Design review of a nanobody against Arabidopsis RRP4

The nanobody covers a surface of Arabidopsis thaliana RRP4, a component of the RNA exosome, where strands, loops and helices meet and charged side chains lie among nonpolar ones. Every structure and binding outcome here comes from computation rather than measurement.

Target sequence: MVMRKLQLPLSQTQKVRFERAIERLQSLSSSANSDASVIVTDSIPVNHDDAFLKGHGTSEVDGELLATVCGVVERVDKLVYVRTLRARYKPEVGDIVVGRVIEVAQKRWRVELNFNQDGVLMLSSMNMPDGIQRRRTSVDELNMRNIFVEHDVVCAEVRNFQHDGSLQLQARSQKYGKLEKGQLLKVDPYLVKRSKHHFHYVESLGIDLIIGCNGFIWVGEHVEVRDPMAIDDQKDEEMISSSSTGKEQSHIPLETRQTICRIGNAIRVLSNLGFTVTLEVIMETVNLSNSKNIDIHDMLGSEFHVVVAENEAERRRTKRKK

Starting nanobody: QVQLVESGGGLVQAGGSLRLSCAASGRTFSYYGMAWFRRAPGKEREFVAAITWSGDSTYYTDSVKGRFTISRDHAKNTVSLQMNSLRPEDTAVYYCAAQSYWLFDYSEYDYWGQGTRVTVSA

Numbering is sequential along each chain and follows no antibody scheme. At the start, the binder's CDR3 sets Tyr101 against the target's helices and Phe104 against its strands, while CDR1 and CDR2 add flanking contacts.

Trial 1 changes binder phenylalanine 104 to glutamate and aspartate 105 to threonine, and is predicted to outperform the start. In CDR3, Glu104 keeps the backbone hydrogen bonds to target Lys181 and Gly182 and adds a salt bridge to target Arg100. Thr105 removes a negative charge beside target Glu180 and hydrogen bonds to the Lys181 backbone. Either substitution could explain the gain, and both enter the working design.

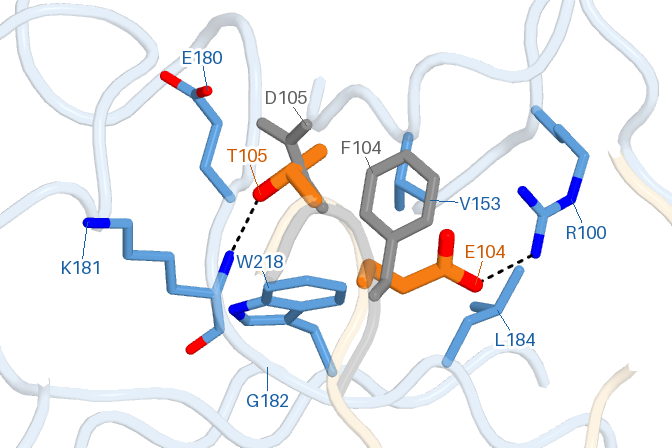
Binder phenylalanine 104 to glutamate and aspartate 105 to threonine near target Arg100 and Glu180, with old side chains gray, new ones orange and target residues blue. The close-ups each come from a single predicted structure, whose polar contacts are dashed; a bond that most other predictions lack is treated as absent in the text.

For trial 2, with binder tyrosine 59 to phenylalanine, serine 100 to proline and threonine 105 to aspartate, predicted binding deteriorates sharply. In the working design, these residues touch target His151, His297 and Glu180, respectively. The variant cannot be placed reliably, so its contacts cannot identify the cause. It is set aside.

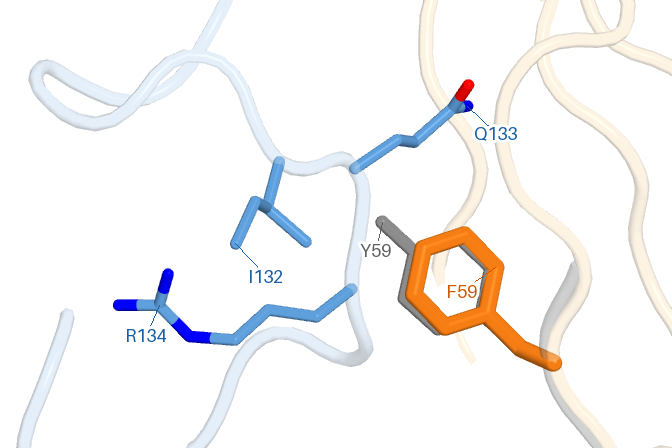
Binder tyrosine 59 to phenylalanine, with the old binder laid onto the new pose near target Ile132, Gln133 and Arg134.

When trial 3 changes binder glutamate 104 to phenylalanine, threonine 105 to glycine and tyrosine 111 to serine, predicted affinity falls steeply. These CDR3 substitutions remove the side chains that bond to target Arg100 and Lys181, plus a tyrosine with no lasting target contact. The new pose is too uncertain to apportion blame, and the working design stands.

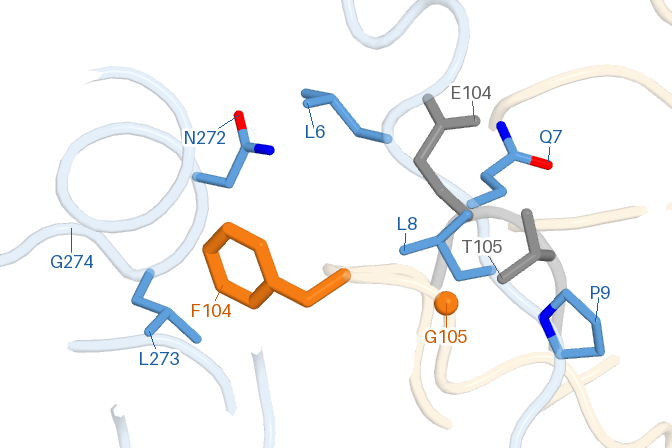
Binder glutamate 104 to phenylalanine and threonine 105 to glycine, with the old binder laid onto the new pose near target Leu6, Leu8 and Leu273.

Trial 4 changes binder serine 54 to glutamate, tyrosine 59 to phenylalanine and threonine 105 to aspartate, and is predicted to roughly match the working design. In CDR2, Glu54 gains contact with target Arg268, and Phe59 still rests on target His151. Asp105 keeps the hydrogen bond to target Lys181 but returns a like charge beside Glu180. Gains and losses may cancel, and nothing is carried forward.

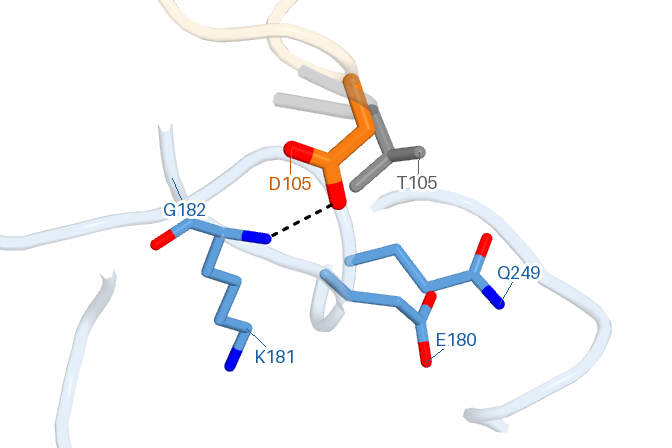
Binder threonine 105 to aspartate beside target Glu180 and Lys181.

For trial 5, with binder tyrosine 59 to phenylalanine, glutamate 104 to phenylalanine and threonine 105 to serine, modelled binding deteriorates. Phe59 stays on target His151. Phe104 lies against target Val153 and Trp218 but cannot form the salt bridge to Arg100, and Ser105 lacks threonine's hydrogen bond to target Lys181. Either loss may matter, and the set is dropped.

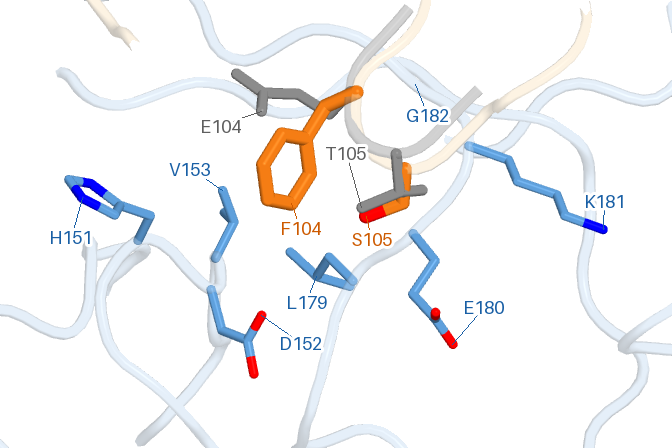
Binder glutamate 104 to phenylalanine and threonine 105 to serine near target Val153, Glu180 and Lys181.

When trial 6 changes binder serine 100 to proline, glutamate 104 to phenylalanine and threonine 105 to glycine, computed affinity falls. The backbone hydrogen bond from position 100 moves from target His297 to Arg257, and position 104 again loses its salt bridge. Gly105, lacking a side chain, only grazes target Glu180 and Lys181 and may loosen the loop. These effects cannot be separated, and the working design stays.

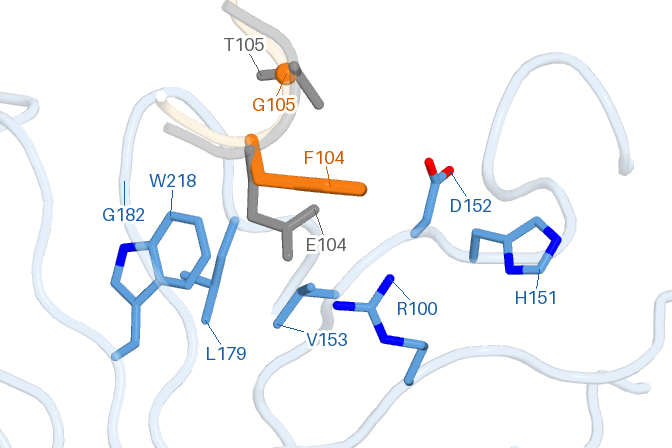
Binder glutamate 104 to phenylalanine and threonine 105 to glycine near target Arg100, Val153 and Trp218.

Trial 7 changes binder tryptophan 53 to aspartate and serine 57 to tyrosine, and is predicted to outperform the working design slightly. Position 53 trades packing against target Arg268 and Leu300 for a salt bridge to Arg268. Where Ser57 has no stable partner, Tyr57 reaches target Arg100 and Lys186 and hydrogen bonds to the lysine. Both CDR2 substitutions plausibly suit these basic residues, and both are kept.

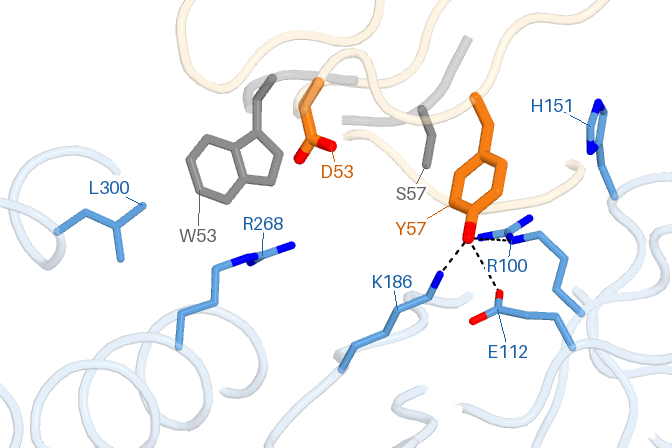
Binder tryptophan 53 to aspartate and serine 57 to tyrosine near target Arg100, Lys186 and Arg268.

For trial 8, with binder glutamine 99 to glutamate, predicted binding persists about unchanged. Neither residue at this CDR3 position holds a target contact. Salt bridges appear elsewhere, including one from binder Glu108 to target Arg257, without evident benefit. Gln99 stays.

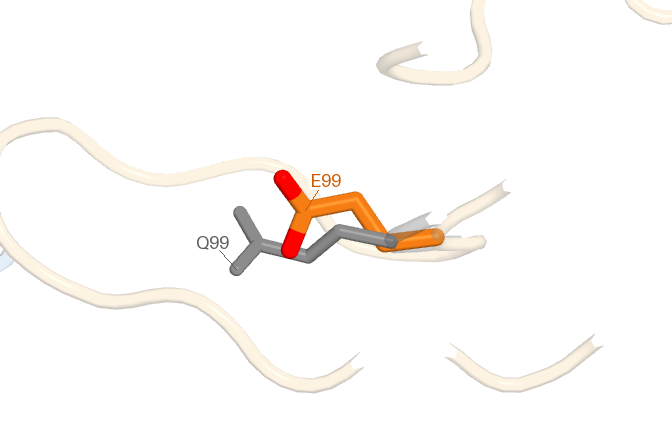
Binder glutamine 99 to glutamate, with no target residue near enough to draw.

When trial 9 changes binder tyrosine 57 to glutamate, leucine 103 to valine and glutamate 104 to tyrosine, expected affinity falls. Glu57 forms a salt bridge with target Arg100 but gives up Lys186, and the shorter Val103 exchanges target Lys181 for Ile252. Tyr104 bonds to the backbone of target His151 but loses the salt bridge, the Trp218 contact and the backbone bond to Lys181. A poorer fit along the strands may be responsible, and the set is dropped.

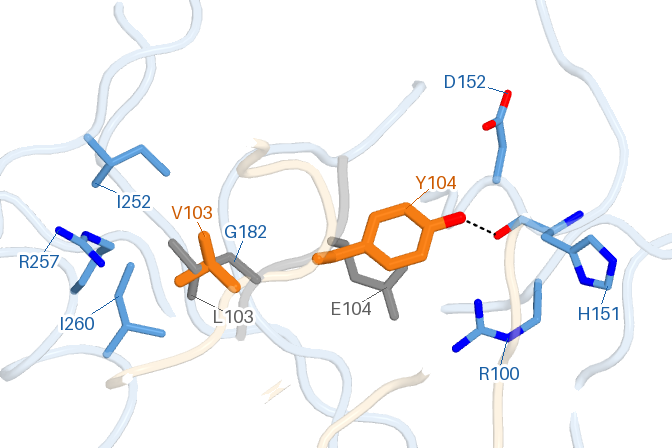
Binder glutamate 104 to tyrosine and leucine 103 to valine near target His151, Gly182 and Ile252.

Trial 10 changes binder glutamate 104 to phenylalanine alone, and is predicted to outperform the working design by a wide margin. The ring gives up the salt bridge to target Arg100, keeps both backbone bonds and settles against target Val153, Leu184 and Trp218. This nonpolar patch probably accommodates a phenyl ring better than a carboxylate, which is costly to strip of water. Phe104 is kept. The losses in trials 3, 5 and 6 therefore likely reflect the accompanying substitutions, which always remove Thr105, or the earlier CDR2.

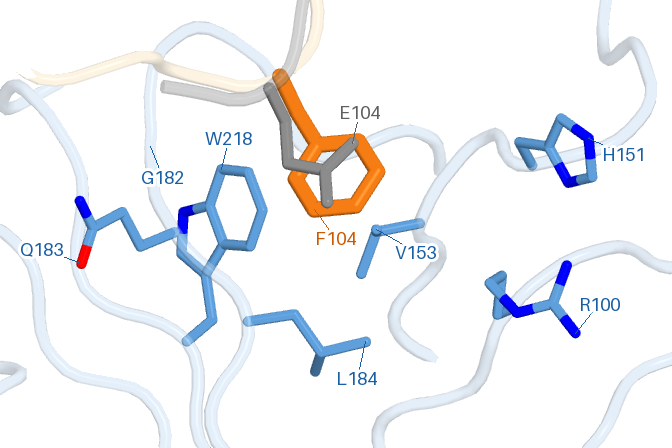
Binder glutamate 104 to phenylalanine near target Val153, Leu184 and Trp218.

For trial 11, with binder tyrosine 111 to serine, modelled binding deteriorates sharply. Neither side chain steadily touches the target, so direct contacts do not explain this. In CDR1, Thr28 loses target His297, and Tyr31 loses target Cys261 and Asn265. Tyr111 may support the binder's loop arrangement, which would also fit trial 3, and it stays.

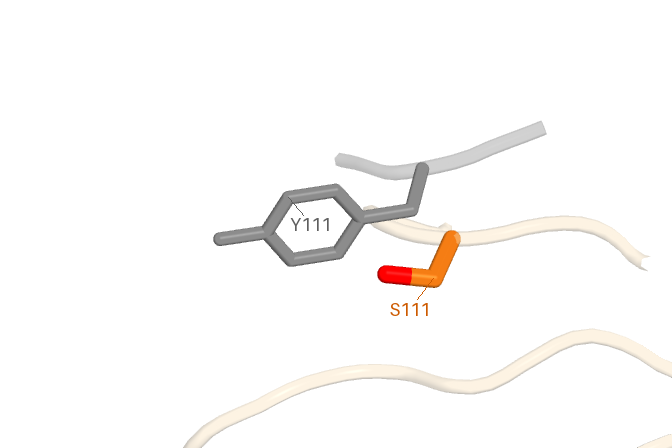
Binder tyrosine 111 to serine, with no target residue near enough to draw.

When trial 12 changes binder threonine 52 to serine, predicted affinity holds about level. This CDR2 position has no lasting target contact before or after, and its methyl group appears dispensable. The working design retains Thr52.

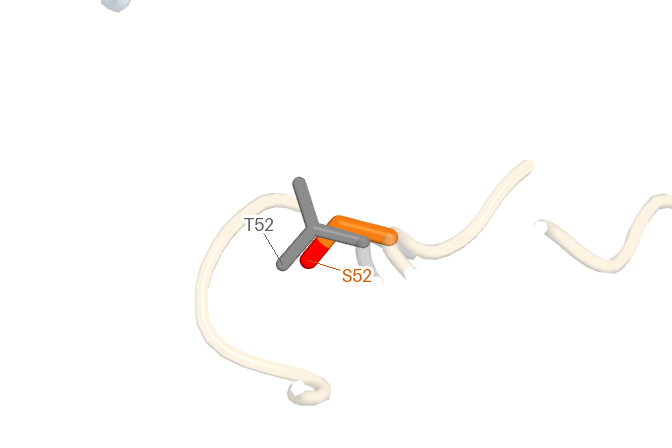
Binder threonine 52 to serine, with no target residue close enough to show.

Trial 13 changes binder aspartate 53 to tryptophan, tyrosine 57 to serine and tyrosine 59 to phenylalanine, and is predicted to underperform the working design greatly. Ser57 loses tyrosine's hydrogen bonds to target Arg100 and Lys186, and both Ser57 and Phe59 merely brush target His151. Position 53 now has no stable contact as either residue. Losing Tyr57 is the likeliest cause, though it is not isolated, and the set is dropped.

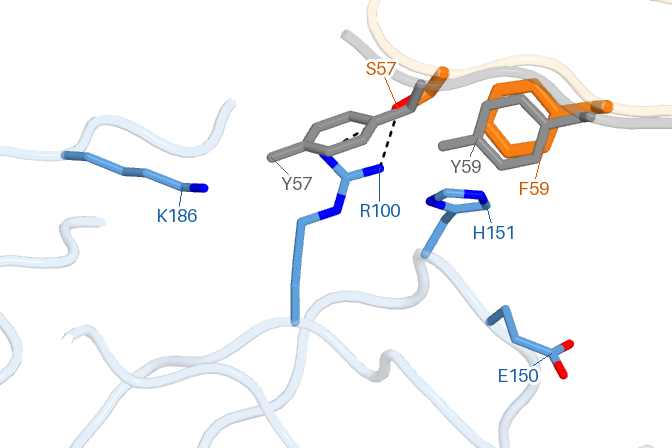
Binder tyrosine 57 to serine and tyrosine 59 to phenylalanine near target Arg100, His151 and Lys186.

For trial 14, with binder serine 100 to proline, computed binding is essentially unchanged. Proline keeps the backbone hydrogen bond to target Arg257 and adds contact with Leu254. CDR3 seems to tolerate its rigidity here, so proline alone is an unlikely explanation for trials 2 and 6. Ser100 stays.

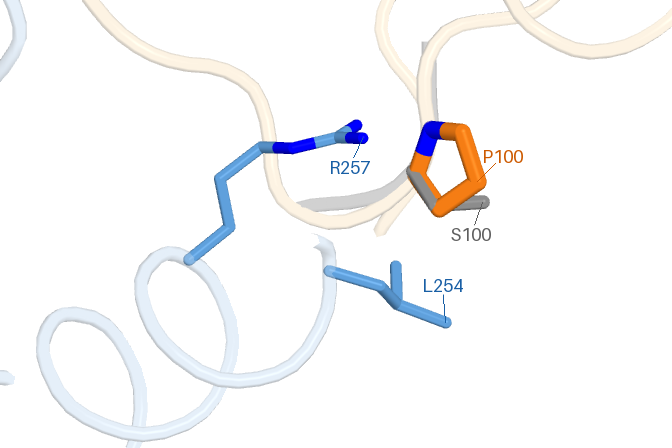
Binder serine 100 to proline beside target Leu254 and Arg257.

The best design is that of trial 10, with a confidently modelled interface and far better predicted binding than the start. Its net substitutions are tryptophan 53 to aspartate, serine 57 to tyrosine and aspartate 105 to threonine.

Final nanobody: QVQLVESGGGLVQAGGSLRLSCAASGRTFSYYGMAWFRRAPGKEREFVAAITDSGDYTYYTDSVKGRFTISRDHAKNTVSLQMNSLRPEDTAVYYCAAQSYWLFTYSEYDYWGQGTRVTVSA

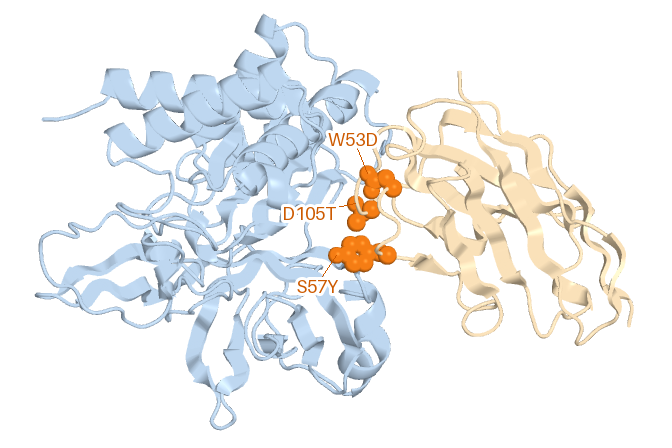
The final complex, with the target pale blue, the binder pale orange and side chains that differ from the start as orange spheres.

The predictions favor an interface carried by the binder's CDR3. Aromatic Tyr101 lies across the target's helices, nonpolar Leu103 meets target Ile260, and Tyr106 covers target His251 and Ile252. Position 104 does best with phenylalanine against target Val153, Leu184 and Trp218, its backbone paired with Lys181 and Gly182. Although tested only alongside other substitutions, a neutral, hydrogen-bonding threonine appears to suit binder position 105, and a tyrosine at 57 suits target Arg100 and Lys186.

The predictions argue against glutamate at binder position 104 in this final setting, against shrinking Tyr57, and against serine in place of Tyr111, despite its lack of direct contact. They also favor checking combinations afresh, since substitutions tolerated in trials 4 and 14 fare badly together in trial 2.